The target is a PepSY domain-containing protein from Mesorhizobium sp. YM1C-6-2.

Target sequence: MTANPAPAQNFCAARAEMVKSLADKFKENPTAVGQIDGSAVIEVFVSEKGSWTILATDTNGQSCVVSAGEGFEFNVAALGEGA

Starting nanobody binder, numbered sequentially along the chain: QVQLQESGGGLVMTGGSLRLSCAVSGRTFRLAALAWFRQAPGKEREFVSGMNLLFDRTYSADSVKDRFTISRDKTKNTVYLQMNSLKPEDTAVYYCAALELKTASDIRRAEDYDYWGQGTQVTVSS

This is the structural model for those sequences.
């Protein structure tokens, strides 16, 4: 693990603060979660209008924005049985 | 889709003050930061002061942190830069810039900003 200059830390906070900011500012709420490896969790936040933000949260509970954008859609193939 | 319009630049004596304004319009709901940059002749554009809109935090370059203050009027969608104790070294074109939340971004990095105003000239005379 290499400790280079921290990537853009401006958009990092304790998870609770980050969740509140995304809900308040972008109307984005937690929608999905996954593991990157044994050390971090990815969470996807989505708004009703399809804006989205991906957070990575470390074992200390600090969440940082990994990526964000618009046009989020779920894959609906699982709903189309026999499709 | 974000438009930025600076105003308030001009000529001022050393030790004087100016207040720059930046009117922000368009699709502003995705903005994560607003900032002022400046560029003097023959130099690269440099960070002056910025505001993290997610956490309502402000940042200033060390050279100006005791003299310049960034602020925002949310009701008017306007950002200000109050510049006090001006020095000839502050002579530059001052730019307002806006950043949308996207990949991991750095509020101090000009290359990360998505929208820019046309600039306003500040000249500090001896």
């Amino acid at each position: 693990m290499t400790a280079n200059p921290a990537p853009a830390q401006n958009f990092c906070a304790a998870r609770a603060e980050m969740v509140k900011s995304l809900a308040d500012k972008f109307k984005e709420n937690p929608t999905a979660v996954g593991q990157i490896d044994g050390s971090a969790v990815i969470e996807v936040f989505v708004s009703e209008k399809g804006s989205w933000t991906i957070l990575a949260t470390d074992t200390n509970g600090q969440s940082c924005v990994v990526s964000a954008g618009e046009g989020f859609e779920f894959n609906v193939a699982a709903l189309g049985e026999g499709a | 889709q974000v438009q930025l319009q600076e105003s308030g630049g001009g000529l001022v004596m050393t030790g004087g003050s100016l207040r720059l304004s930046c009117a922000v319009s368009g699709r502003t709901f995705r903005l994560a930061a607003l900032a002022w940059f400046r560029q003097a002749p023959g130099k690269e554009r440099e960070f002056v002061s910025g505001m993290n809109l997610l956490f309502d935090r402000t940042y200033s370059a060390d050279s100006v942190k005791d003299r310049f203050t960034i602020s925002r009027d949310k009701t008017k969608n306007t950002v200000y830069l109050q510049m006090n104790s001006l020095k000839p070294e502050d002579t530059a074109v001052y730019y307002c810039a806006a950043l949308e939340l996207k990949t991991a971004s750095d509020i101090r990095r000009a290359e990360d900003y998505d929208y820019w105003g046309q600039g306003t000239q500040v000249t500090v005379s001896s």

All structures and outcomes here are computed predictions, and none has been checked by experiment.

## Candidate 1

Three swaps in the binder's CDR3, lysine 102 to valine, aspartate 106 to tyrosine and isoleucine 107 to asparagine, are together predicted to be harmful. Val102 makes backbone hydrogen bonds to the target's Ser67 and Ala68, and Tyr106 rests on its Ala8. However, Asn107 lacks isoleucine's packing on target Phe11 and backbone hydrogen bond to Asn10, while binder Leu101 leaves target Phe26. These losses may outweigh the gains, and the starting design remains the baseline.

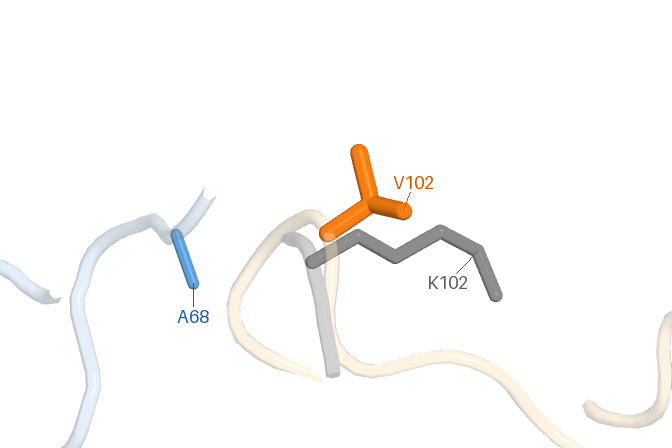
Lysine 102 to valine near target Ala68, with the old side chain gray, the new one orange and target residues blue. Dashes in these pictures mark polar contacts in a single prediction; the discussion ignores those that don't recur across predictions.

## Candidate 2

The calculation favors serine 105 to glutamine in CDR3, and it becomes the baseline. Serine packs against the target's Phe11, whereas glutamine only brushes Ala8, Asn10 and Phe11. The benefit may be indirect, since binder Lys102 gains a backbone hydrogen bond to target Ser67.

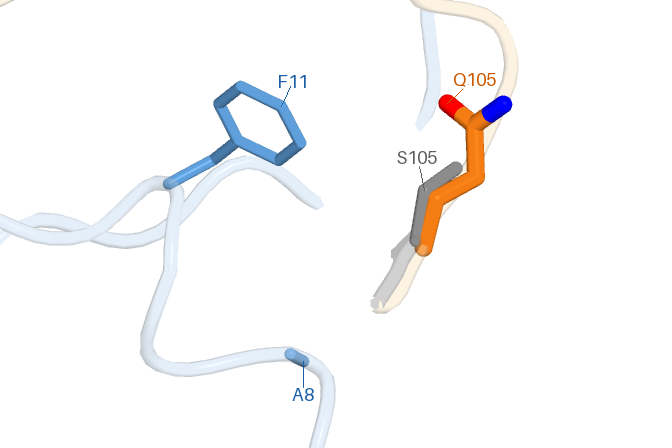
Serine 105 to glutamine, with target Ala8 and Phe11.

## Candidate 3

Glutamine 105 to tyrosine with isoleucine 107 to threonine is computed to be strongly unfavorable. No reliable binding arrangement emerges, so the new contacts are unknown. Both CDR3 positions lie by the target's Asn10 and Phe11, where a bulky ring might crowd the loop and threonine offers less nonpolar surface than isoleucine. Neither swap is kept.

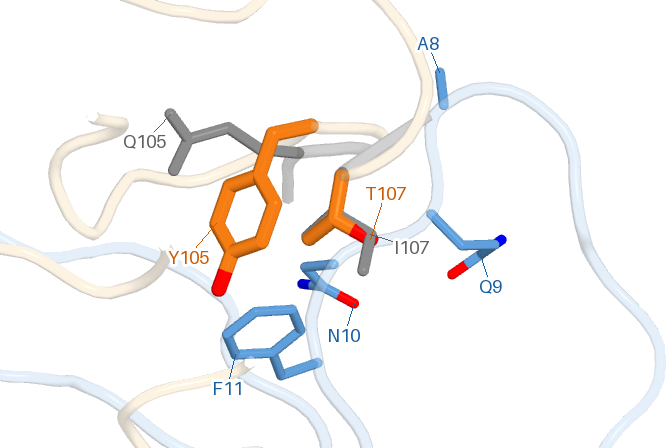
Glutamine 105 to tyrosine and isoleucine 107 to threonine, with target Ala8, Gln9, Asn10 and Phe11.

## Candidate 4

Arginine 57 to histidine in CDR2, with alanine 104 to tyrosine and isoleucine 107 to threonine in CDR3, is disfavored by the calculation. Tyr104 keeps the backbone hydrogen bond to the target's Val66 and adds packing on Gln9. Thr107 retains isoleucine's contacts and adds a hydrogen bond to target Asn10. Against this, His57 loses the salt bridge to target Glu17, and binder Lys102 its bond to target Ser67. No single cause is isolated, and the baseline stands.

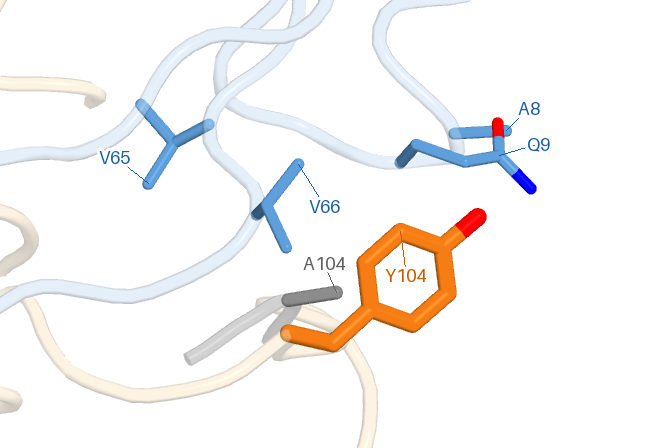
Alanine 104 to tyrosine, with target Ala8, Gln9, Val65 and Val66.

## Candidate 5

Alanine 104 to glycine is predicted to be harmful and is dropped. The backbone hydrogen bond to the target's Val66 disappears, as do those from binder Lys102 to target Ser67 and Ala68. Glycine's flexibility may loosen CDR3 from this strand. New contacts, binder Phe29 with target Phe26 and binder Thr103 with target Ser67, apparently do not compensate.

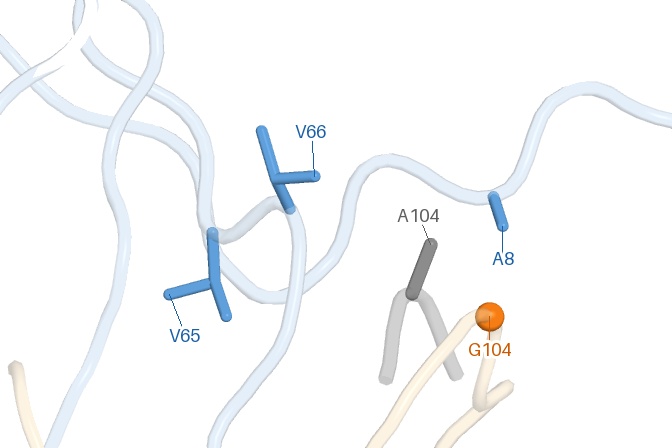
Alanine 104 to glycine, with target Ala8, Val65 and Val66.

## Candidate 6

Arginine 30 to tyrosine, asparagine 52 to tryptophan and lysine 102 to tyrosine, one in each CDR, are strongly disfavored and are discarded. The binder cannot be placed with confidence. In the baseline, Arg30 forms salt bridges with the target's Glu28 and Glu70, Asn52 hydrogen-bonds to the target backbone at Asn10, and Lys102 bonds through its backbone to target Ser67 and Ala68. Lost charge pairing or crowding by the rings could be responsible.

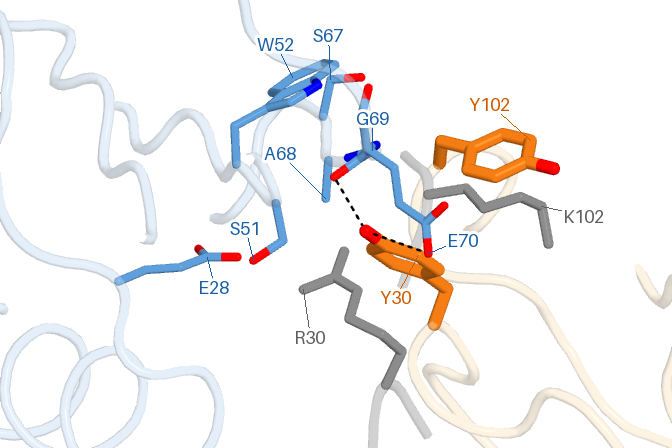
Arginine 30 to tyrosine and lysine 102 to tyrosine, with target residues including Glu28, Ser51, Ala68 and Glu70.

## Candidate 7

Aspartate 106 to asparagine with alanine 110 to lysine, both in CDR3, is predicted to be harmless. Aspartate only skims the target, while Asn106 packs on the target's Ala8 and hydrogen-bonds to its backbone. Binder Gln105 also settles on target Phe11, and position 110 makes no lasting contact either way. The added contacts bring no clear gain, so the baseline is unchanged.

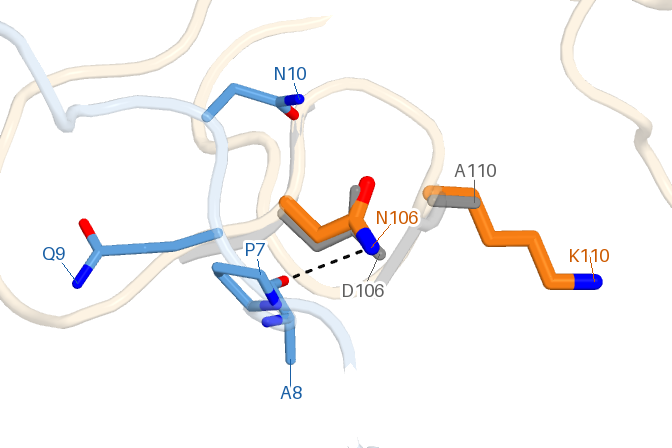
Aspartate 106 to asparagine and alanine 110 to lysine, with target Pro7, Ala8, Gln9 and Asn10.

## Candidate 8

Threonine 103 to glycine is computed to be favorable and is carried forward. Both residues merely graze the target strand around Val66 and Ser67. Binder Gln105 now packs on target Phe11, while binder Lys102 gives up its bond to target Ser67. Removing a branched side chain may let CDR3 sit more comfortably, though the contacts alone do not establish this.

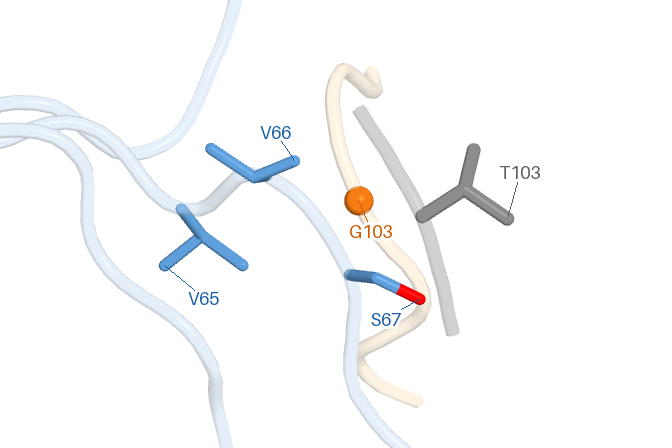
Threonine 103 to glycine, with target Val65, Val66 and Ser67.

## Candidate 9

The calculation is indifferent to lysine 102 to glutamine, so lysine stays. Both residues make the same backbone-to-backbone hydrogen bond with the target's Ala68. That bond needs no side-chain atoms, which suggests why the positive charge is dispensable.

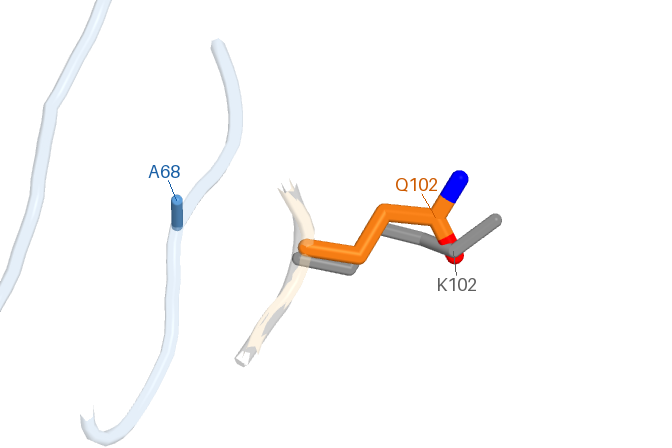
Lysine 102 to glutamine, with target Ala68.

## Candidate 10

Phenylalanine 29 to serine in CDR1, with glutamate 100 to valine and alanine 104 to proline in CDR3, is predicted to be helpful. All three enter the baseline. Contacts explain little: position 29 still just brushes the target's Lys25 and Phe26, position 100 has no stable partner, and Pro104 adds only a glancing touch on target Gln9. Proline may stiffen the loop, but its contribution cannot be separated from the others.

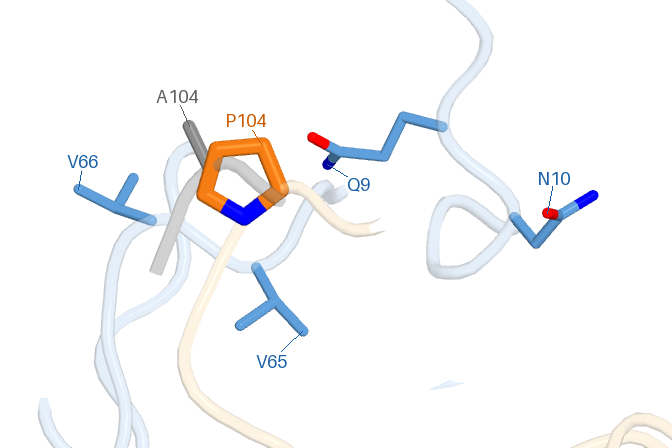
Alanine 104 to proline, with target Gln9, Asn10, Val65 and Val66.

## Candidate 11

Leucine 54 to aspartate in CDR2 is computed to be highly unfavorable and is rejected. Leucine packs against the target's Phe11, Lys25 and Phe26. Aspartate trades that packing for a salt bridge and a backbone hydrogen bond with Lys25, while binder Asp56 loses its own bridge to that lysine. Binder Phe55 also slips off target Phe11 and Cys12. Despite new contacts from binder Arg30, Arg57 and Tyr59, a charge seems a poor substitute for a hydrocarbon beside these aromatic rings.

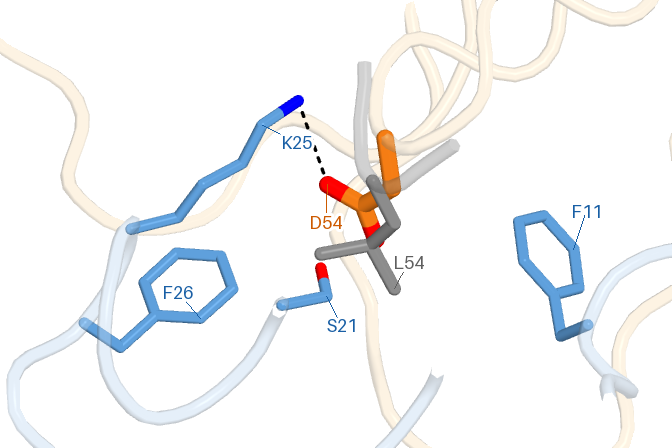
Leucine 54 to aspartate, with target Phe11, Ser21, Lys25 and Phe26.

## Candidate 12

Leucine 34 to tyrosine in CDR1 with arginine 57 to serine is predicted to be harmless, without displacing the baseline. Position 34 has no persistent target contact before or after. Ser57 loses the salt bridge to the target's Glu17, so that pairing appears to contribute little, unless the tyrosine offsets its loss.

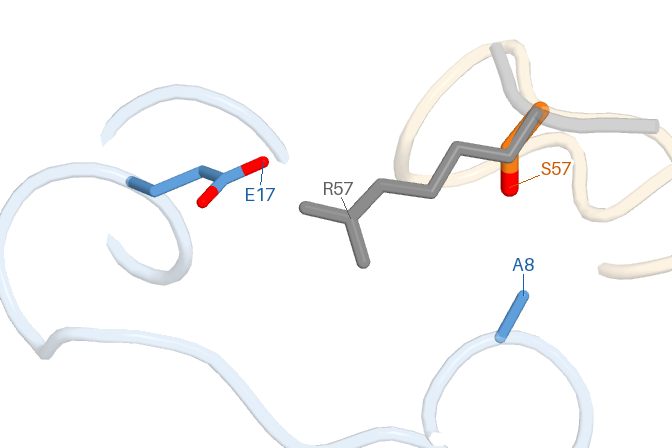
Arginine 57 to serine, with target Ala8 and Glu17.

## Candidate 13

The calculation heavily disfavors alanine 32 to valine in CDR1 combined with lysine 102 to tryptophan, and both are dropped. Trp102 preserves the backbone bond to the target's Ala68. Val32 keeps alanine's contact with target Phe11 and reaches Phe26, but binder Leu54 and Leu101 both lose Phe26, with Leu54 gaining packing on target Ser21. Valine may wedge the leucines away, although the bulky tryptophan could also be responsible.

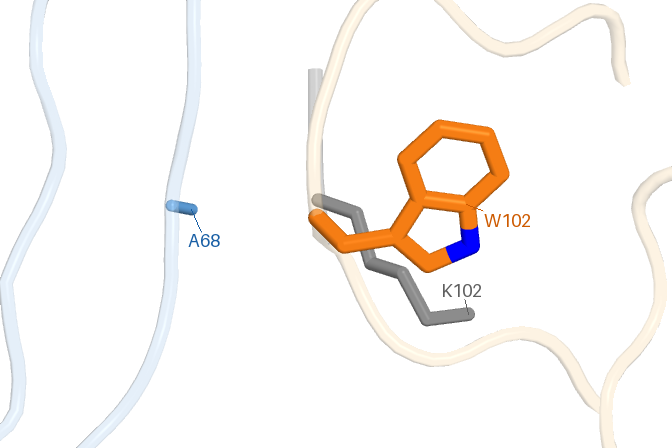
Lysine 102 to tryptophan, with target Ala68.

## Candidate 14

Phenylalanine 55 to glycine in CDR2 is predicted to be harmful. The ring spans the target's Phe11, Cys12 and Ala13 and its helix residues Glu17, Met18 and Ser21, whereas glycine scarcely reaches Ser21. Uncovering this broad surface probably explains the result, and phenylalanine stays.

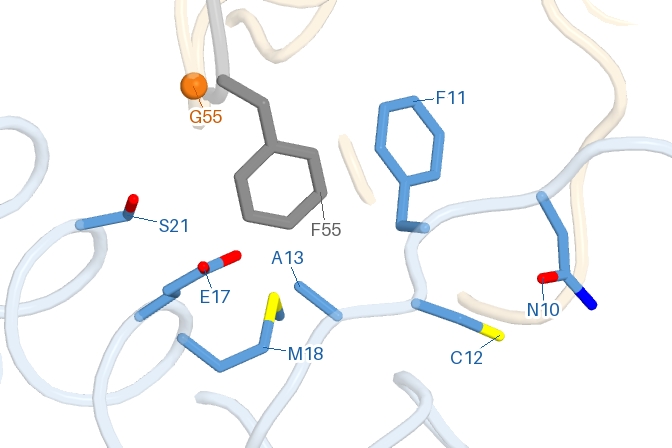
Phenylalanine 55 to glycine, with target residues including Phe11, Cys12, Glu17, Met18 and Ser21.

## Candidate 15

On its own, leucine 34 to tyrosine is computed to be neutral and is not adopted. Neither side chain holds a contact with the target. This also makes it less likely that tyrosine masks a cost of losing binder Arg57 in candidate 12.

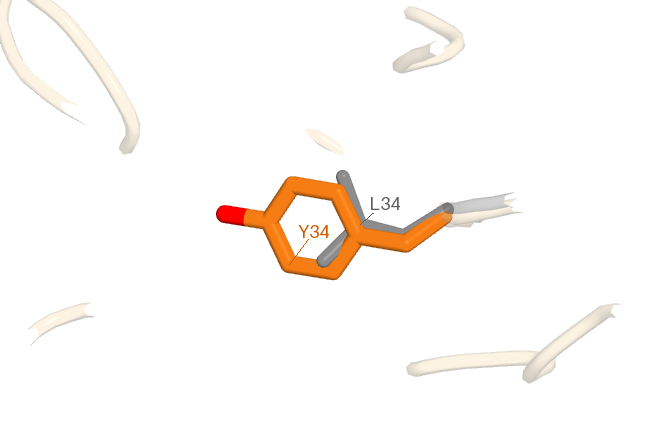
Leucine 34 to tyrosine, with no target residue near enough to draw.

## Candidate 16

Leucine 34 to tyrosine with aspartate 114 to serine in CDR3 is favored by the calculation, and the pair joins the baseline. Neither position engages the target steadily, before or after. Elsewhere, binder Leu54 gains packing on target Ser21, and binder Arg57 loses its bridge to target Glu17. Since the tyrosine alone is neutral, Ser114 appears to make the difference, by itself or in partnership with it. The contacts do not reveal how.

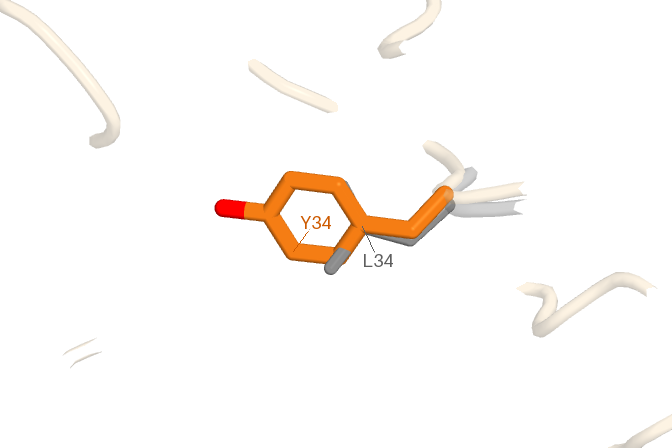
Leucine 34 to tyrosine, with no target residue within drawing range.

## Candidate 17

Aspartate 106 to tyrosine is predicted to make little difference, and aspartate is retained. Where aspartate makes only fleeting contact, tyrosine packs on the target's Ala8 and Gln9 and hydrogen-bonds to the backbone of Pro7 and Ala8. As with asparagine here, extra contact with this target loop brings no clear benefit, perhaps because the loop is flexible.

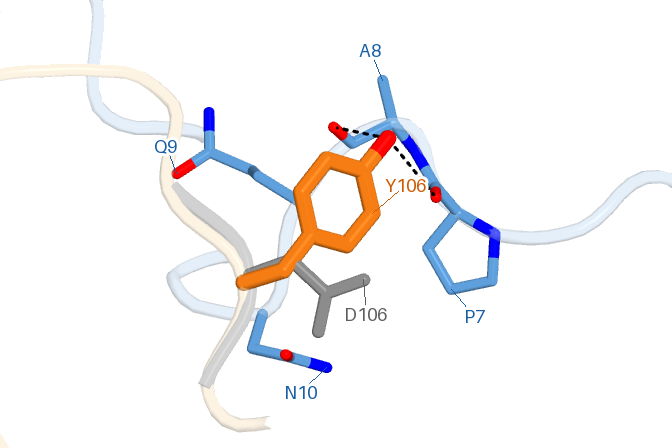
Aspartate 106 to tyrosine, with target Pro7, Ala8, Gln9 and Asn10.

## Candidate 18

Leucine 54 to lysine, leucine 101 to threonine and aspartate 106 to glutamate are together computed to be very unfavorable, and none is kept. The model finds no dependable arrangement for the complex. In the baseline, both leucines cover the target's Phe11 and Phe26, and Leu101 also packs on its Val65 and Ala68. Making them polar, with a positive charge near target Lys25, is a likelier cause than the swap at the tolerant position 106, though none is isolated.

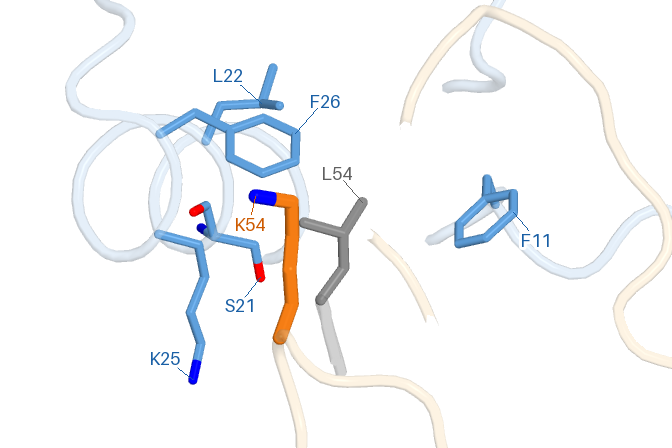
Leucine 54 to lysine, overlaid on the earlier design's pose, with target Phe11, Ser21, Leu22, Lys25 and Phe26.

## The resulting design

Candidate 16 is the best overall, strongly favored over the start and with a confidently predicted interface. It carries Ser29, Tyr34, Val100, Gly103, Pro104, Gln105 and Ser114.

Final sequence: QVQLQESGGGLVMTGGSLRLSCAVSGRTSRLAAYAWFRQAPGKEREFVSGMNLLFDRTYSADSVKDRFTISRDKTKNTVYLQMNSLKPEDTAVYYCAALVLKGPQDIRRAEDYSYWGQGTQVTVSS

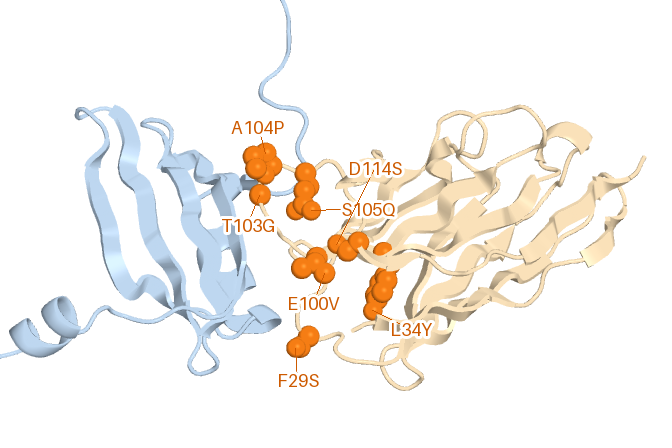
The final complex, with the target pale blue, the binder pale orange and side chains that differ from the start as orange spheres.

## What the target wants

The predictions favor a nonpolar core around the target's Phe11 and Phe26. Binder Leu54 and Leu101 cover both rings, while Ala32, Leu99, Gln105 and Ile107 pack on Phe11. Position 55 suits a large ring that extends to the target helix. The single swaps give the clearest evidence, for leucine at 54 and phenylalanine at 55.

Polar contacts surround this core in the preferred model. Binder Arg27 and Arg30 pair with target Glu70, Arg30 also with Glu28, and binder Asp56 with target Lys25. Binder Asn52, Gln105 and Ile107 hydrogen-bond to target Asn10, and the backbone at binder position 102 bonds to target Ala68. Binder Arg57 appears optional, and position 106 accepts varied side chains.

The predicted gains come from swaps outside the main packing contacts or at their edge, including glycine at 103, glutamine at 105 and, in combinations, proline at 104 and serine at 114. The calculations argue against a charge at 54 and glycine at 55 or 104. Less directly, because the evidence comes from combined swaps, they discourage added bulk at 32 or 52, aromatic rings at 30, 102 or 105, and polar replacements at 101 or 107.